Researcher: Which surface of the target, a SPOR domain-containing protein, does this nanobody cover?

Modeller: It covers several loops, a stretch of strand and some neighboring helix, using both its CDRs and its framework. All structures and binding effects here are computed predictions, not measurements.

Researcher: Here is the target: MDTKPIRVDYMNGDYNNAYDLITEAGVKIVYKTVAGVEPYHATIHLGTVEDQDEATKLLEESGIGWSLPTPFY

And the starting nanobody: QVQLQESGGGLVQAGGSLRLSCAASGSISSLDLLGWYRQAPGKLRELVAAITRGGTTYYADSVKGRFTISRDNAKNTVYLQMNSLKAEDTAVYYCNALDIRNGDFDLYWGQGTQVTVSS

This is the structural model for those sequences.
Amino acid sequence: MDTKPIRVDYMNGDYNNAYDLITEAGVKIVYKTVAGVEPYHATIHLGTVEDQDEATKLLEESGIGWSLPTPFY
Amino acid sequence: QVQLQESGGGLVQAGGSLRLSCAASGSISSLDLLGWYRQAPGKLRELVAAITRGGTTYYADSVKGRFTISRDNAKNTVYLQMNSLKAEDTAVYYCNALDIRNGDFDLYWGQGTQVTVSS
Repeated sequence: MDTKPIRVDYMNGDYNNAYDLITEAGVKIVYKTVAGVEPYHATIHLGTVEDQDEATKLLEESGIGWSLPTPFY
Repeated sequence: QVQLQESGGGLVQAGGSLRLSCAASGSISSLDLLGWYRQAPGKLRELVAAITRGGTTYYADSVKGRFTISRDNAKNTVYLQMNSLKAEDTAVYYCNALDIRNGDFDLYWGQGTQVTVSS
């Protein structure tokens, strides 16, 4: 299924902080993954562009860095 | 599933040392990443130290040279040796484990142990 991903750093604690912010705001996470090698980036998959926009706004307001998962840049 | 339980926290004077232990209910040898995180009141949880399955270690800049993470796979225990403690090290310290599986992962967190550094 087509999802809207957000990538965050797992190791520095950003994933856990992001997960809490997103879920406490009532935004549903479809699934998540993490890279099994350094730098251990986690990807949070959301269902809609609207959910992705809300999630990224929450992260920016809290100072949590995020990116789109484009692994070859 | 793995359960984690921290111990070794307490009150210590600045310049002092503490060793935190994290006992796991199962094998830690195959877990992808083991780590210590801390959270002070009103702040986000932050990395202190992590150790990979292969033995590579990572440290926050604020603790480099003072803290040492280690693991004992035979005892299923992760340690954090904290030396030269400072007031800013005061926080609840959490043990964490990452278990990566095909297309997903599990996270395990301990309950946390309080470390308080007085001047």

Numbering is sequential along each chain, not by an antibody scheme. What about L98F with F105G, both in the binder's CDR3?

Modeller: L98 rests against target Y10 and V34, while F105 lies across target Y15, K32, T33 and V34. The design is less likely to bind than the start, by the model, and cannot be placed reliably. Losing the broad ring may remove an anchor.

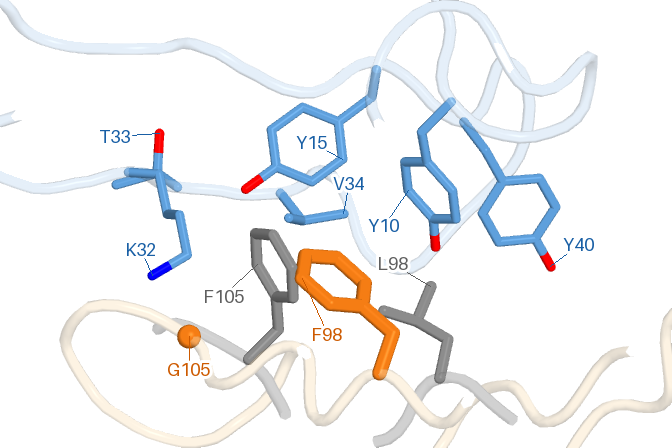
F105G and L98F near target Y10, Y15 and V34, with old side chains gray, new ones orange and target residues blue. Here and below, any dashes link polar atoms that lie close in one sampled model; the text counts only contacts that most of the models share.

Researcher: And L98E with G103F?

Modeller: L98 touches target Y10 and V34; G103 only grazes target K32 and T33. The pair is computed to be strongly unfavorable, with no dependable pose. Burying a charge among hydrophobic groups could be costly.

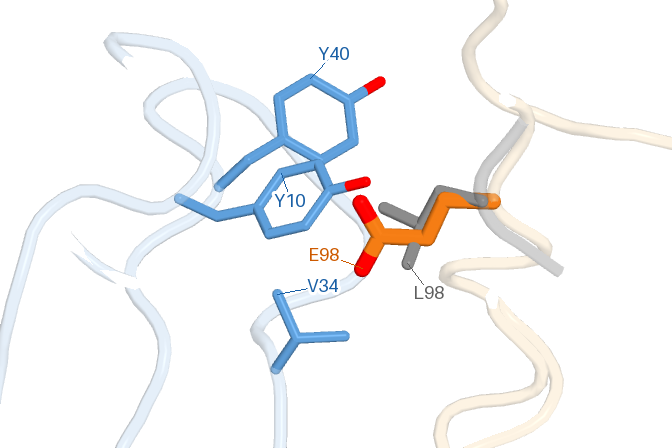
L98E, overlaid on the starting pose, near target Y10, V34 and Y40.

Researcher: What about Y58K with F105D?

Modeller: Y58, in CDR2, contacts target M11 and hydrogen-bonds to target E38, while F105 covers the strand. By the model, binding becomes less likely, and the placement is uncertain. Charged side chains probably replace the two rings' packing poorly.

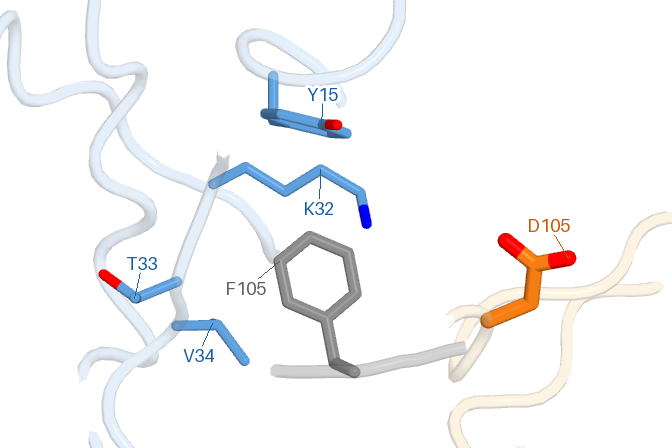
F105D, overlaid on the starting pose, near target Y15, K32, T33 and V34.

Researcher: How about L33H with F105A?

Modeller: L33, in CDR1, nestles against target Y10, M11 and Y40, and F105 spans the strand and target Y15. These swaps are computed to be unfavorable and leave the pose unresolved. Both reduce hydrophobic surface, a possible cause.

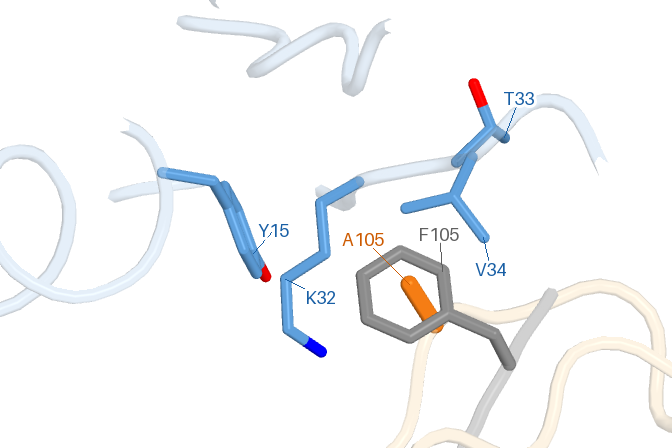
F105A near target Y15, K32, T33 and V34.

Researcher: Y58D with D104Q?

Modeller: Y58 meets target M11 and E38; D104 forms a salt bridge with target K32. This design is far less likely to bind, by the model, and has no trustworthy placement. Glutamine cannot keep the charge pair, and aspartate may repel E38.

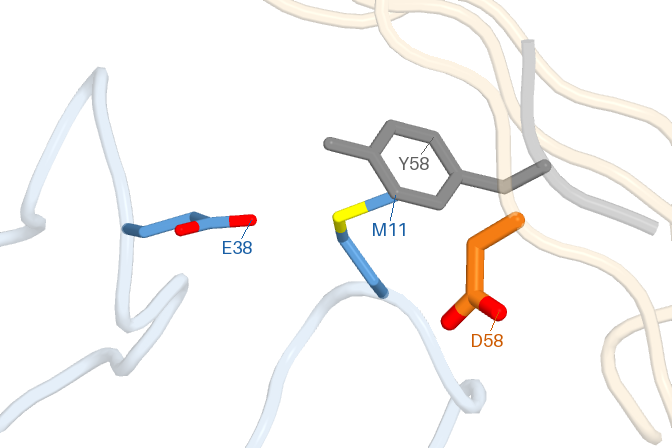
Y58D near target M11 and E38.

Researcher: What do L33F and Y58E do?

Modeller: L33 sits by target Y10, M11 and Y40, and Y58 by target M11 and E38. The computed effect is unfavorable, with the pose in doubt. Both residues flanking M11 change shape, which may spoil the fit.

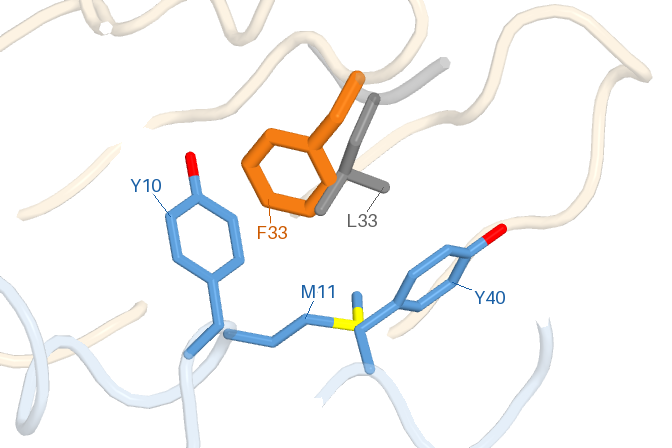
L33F near target Y10, M11 and Y40.

Researcher: And L33S with D104L?

Modeller: L33 touches target M11 and the two nearby tyrosines, while D104 pairs with target K32. Binding is much less likely, by the model, and no reliable complex emerges. Giving up both packing and a salt bridge could explain it.

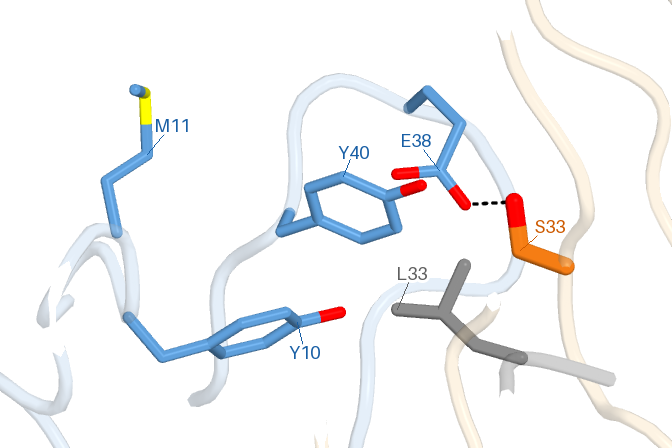
L33S near target Y10, M11, E38 and Y40.

Researcher: What about D32A with L33M?

Modeller: Binder D32 just brushes target Y40, and L33 contacts target Y10, M11 and Y40. The design is computed to be unfavorable, without a settled pose. Methionine stays hydrophobic, so leucine's shape may matter, though D32A could be responsible.

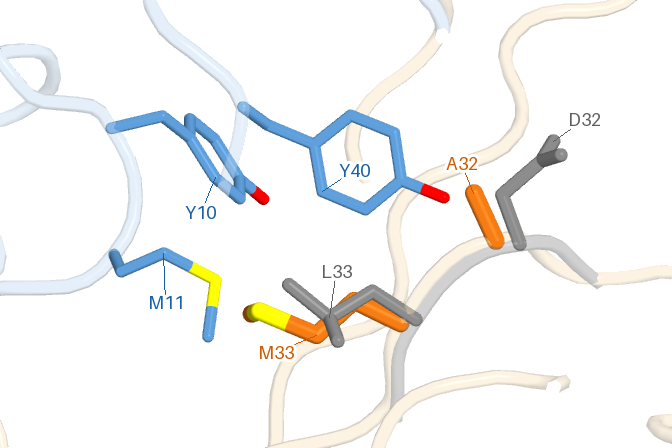
L33M and D32A near target Y10, M11 and Y40.

Researcher: L98Y with F105I?

Modeller: L98 meets target Y10 and V34, and F105 shares V34 while also reaching Y15, K32 and T33. By the model, the result is far less likely to bind, and its position is unclear. Moving the ring between these positions apparently fails to preserve the fit.

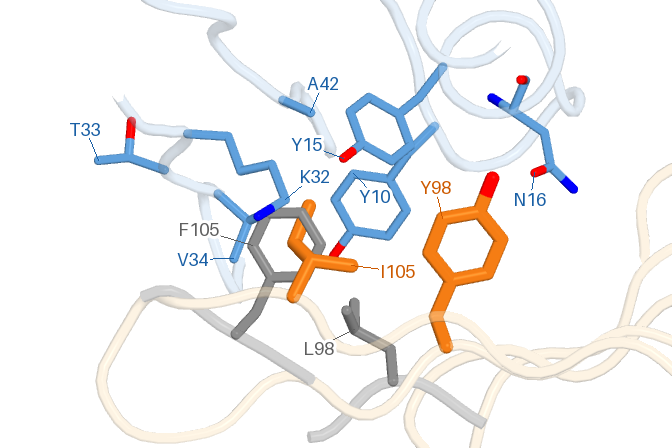
F105I and L98Y near target Y10, Y15, K32 and V34.

Researcher: How does L33F fare with N96L?

Modeller: Both residues touch target Y10, L33 by packing and N96 through a hydrogen bond. The combination is computed to be unfavorable and cannot be placed with confidence. Leucine's side chain cannot make that bond, which may contribute.

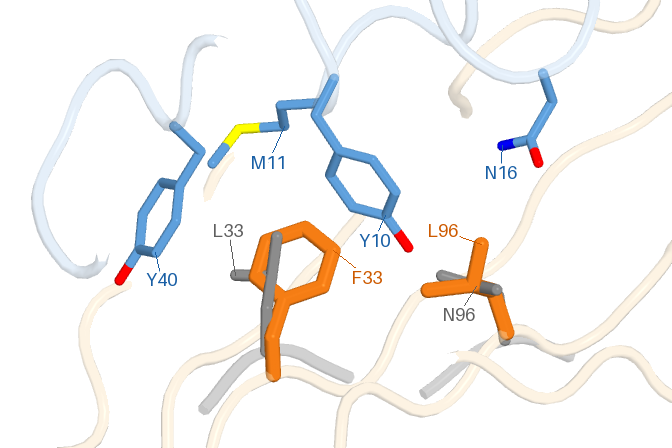
L33F and N96L, overlaid on the starting pose, near target Y10, M11 and Y40.

Researcher: And T56K with L107D?

Modeller: T56, in CDR2, has no consistent target contact; L107, in CDR3, leans on target Y10 and Y15. This design is far more likely to bind, by the model, and becomes the current lead. K56 forms a salt bridge with target E38, D107 keeps only Y10, and binder L98 gains target Y40. The new charge pair is a plausible reason, but neither swap is isolated.

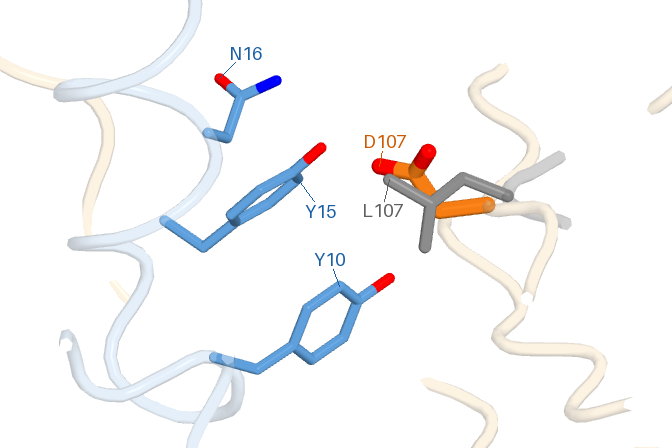
L107D near target Y10, Y15 and N16.

Researcher: From that lead, what about I100T with D107F?

Modeller: I100 lies against target V34 and G36, and D107 against target Y10. The change is computed to be strongly unfavorable. F107 reaches target Y10, Y15 and K32, but binder F105 loses Y15, and T100 hardly meets V34 and G36. The new ring may compete with F105 while threonine loosens the loop's hold.

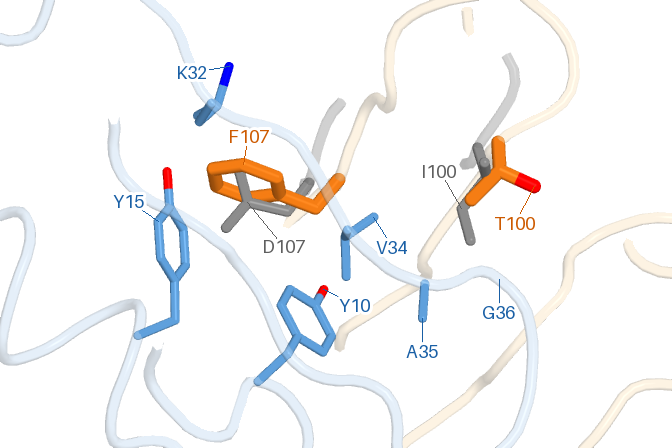
D107F and I100T near target Y10, Y15, K32, V34 and G36.

Researcher: N96Y with L98K?

Modeller: N96 hydrogen-bonds to target Y10, and L98 now contacts target Y10 and Y40. Against the current lead, binding is much less likely, by the model, with no credible pose. Added bulk and charge may both disturb the fit around Y10.

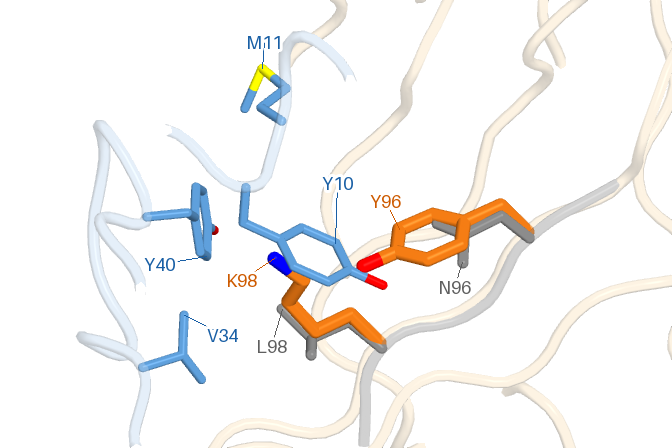
L98K and N96Y, overlaid on the lead's pose, near target Y10, M11, V34 and Y40.

Researcher: What about L33Y with I100G?

Modeller: L33 contacts target Y10, M11 and Y40; I100 covers target V34 and G36. Together the swaps are computed to be highly unfavorable. Y33 keeps the same partners, but G100 only skims V34. Binder R45 gains a hydrogen bond to target N16, while binder A50 loses target M11 and binder L47 loses a backbone bond to target N12. Lost packing probably outweighs the gain.

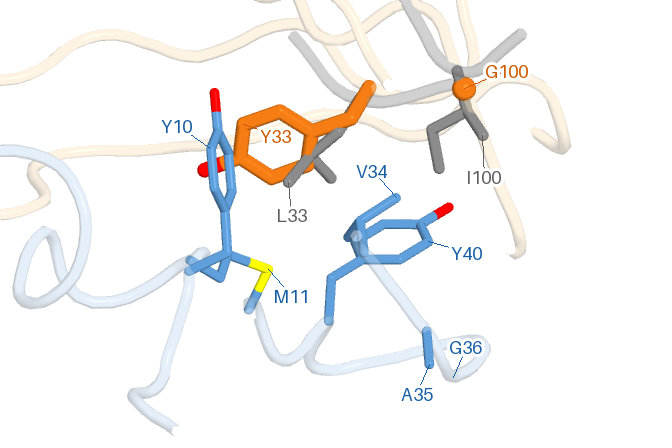
L33Y and I100G near target Y10, M11, V34, G36 and Y40.

Researcher: And A50Q with F105D?

Modeller: A50 touches target M11, and F105 spans target Y15, K32, T33 and V34. The design is far less likely to bind, by the model. Q50 adds a hydrogen bond to M11's backbone, and D105 forms a salt bridge with K32 but loses the ring's other partners. L47's backbone bond also goes. The new polar contacts apparently cannot compensate.

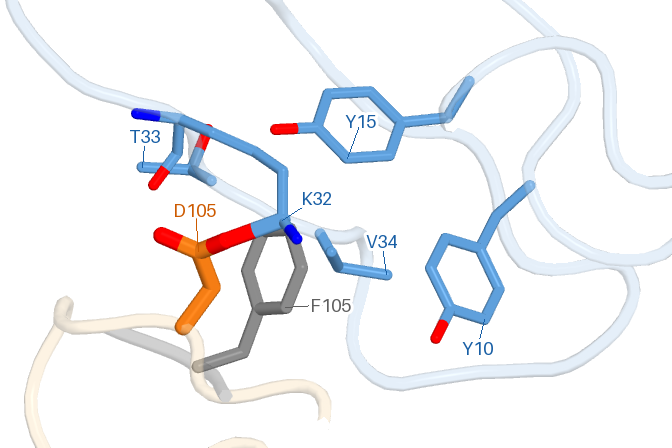
F105D near target Y15, K32, T33 and V34.

Researcher: How about L98F with F105Y?

Modeller: L98 rests on target Y10 and Y40, and F105 on the strand and target Y15. The computed effect is strongly unfavorable. F98 trades Y40 for target V34, while Y105 hydrogen-bonds to Y15 but loses target T33. These modest shifts do not explain so large a drop.

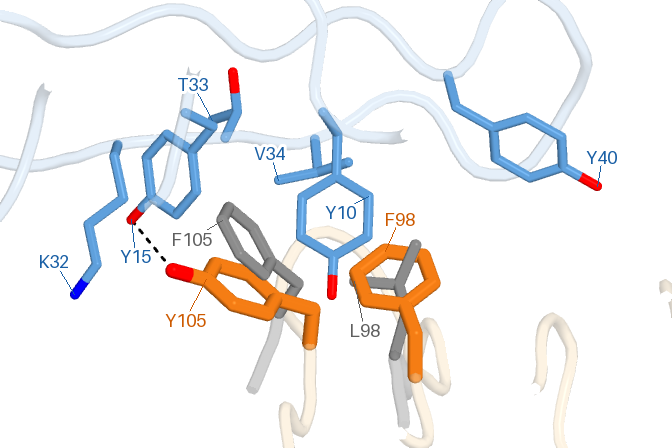
F105Y and L98F near target Y10, Y15, T33, V34 and Y40.

Researcher: T52D with I100V?

Modeller: T52 grazes target Y40, and I100 sits against target V34 and G36. By the model, this design is more likely to bind, so it becomes the current lead. D52 and V100 keep the same contacts. Binder L98 gains V34 and F105 gains target Y10, although Y58 loses its hydrogen bond to target E38. Valine may let CDR3 settle closer while staying hydrophobic, but D52 could contribute too.

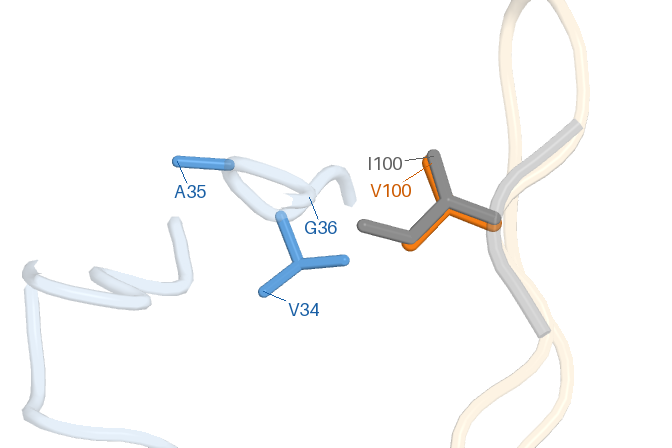
I100V near target V34, A35 and G36.

Researcher: And K56R with A97I?

Modeller: K56 pairs with target E38, and A97 has only a faint contact with target Y10. The pair is computed to be unfavorable against the current lead. R56 keeps the salt bridge and I97 stays marginal, but binder F105 loses Y10. The bulkier isoleucine may shift CDR3.

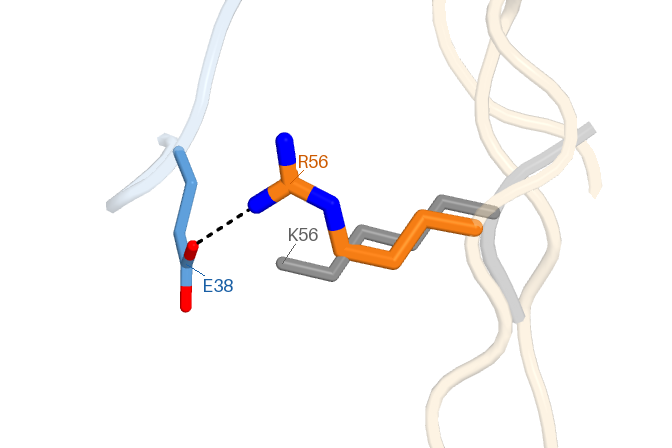
K56R near target E38.

Researcher: Which design is best overall?

Modeller: The one carrying T52D, T56K, I100V and L107D. By the model, it is far more likely to bind than the start, with a confidently predicted interface.

Its sequence is: QVQLQESGGGLVQAGGSLRLSCAASGSISSLDLLGWYRQAPGKLRELVAAIDRGGKTYYADSVKGRFTISRDNAKNTVYLQMNSLKAEDTAVYYCNALDVRNGDFDDYWGQGTQVTVSS

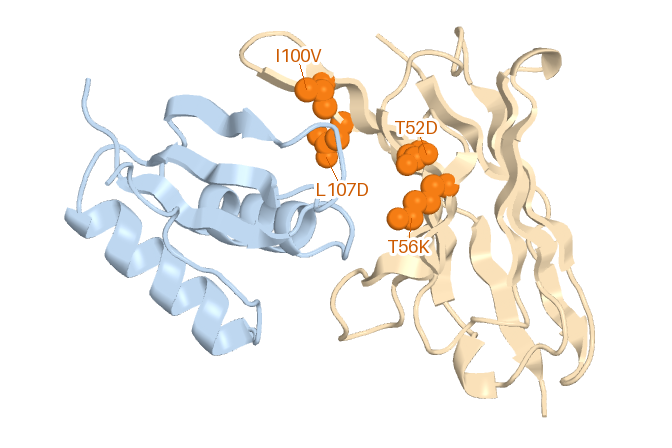
The final complex, with the target pale blue, the binder pale orange and the side chains changed from the start as orange spheres.

Researcher: What does this target want from a binder?

Modeller: Because the swaps come in pairs, preferences at single positions are inferences. The predictions favor hydrophobic cover over target Y10, M11, V34 and Y40, from leucines at binder positions 33 and 98, phenylalanine at 105 and a compact valine at 100. They also favor Y58 beside target M11, N96 hydrogen-bonding to target Y10, and opposite charges at the edges, with K56 meeting target E38 and D104 meeting target K32. D52 and D107 belong to the best design, though their own roles are unclear. Framework residues Y37, L44, R45, L47 and W109 complete the interface without being tested.

The predictions disfavor replacing F105, putting charges or rings at 33 or 98 where tried, a polar or absent side chain at 100, and removing the charge at 104. New polar contacts do not appear to repay lost hydrophobic packing.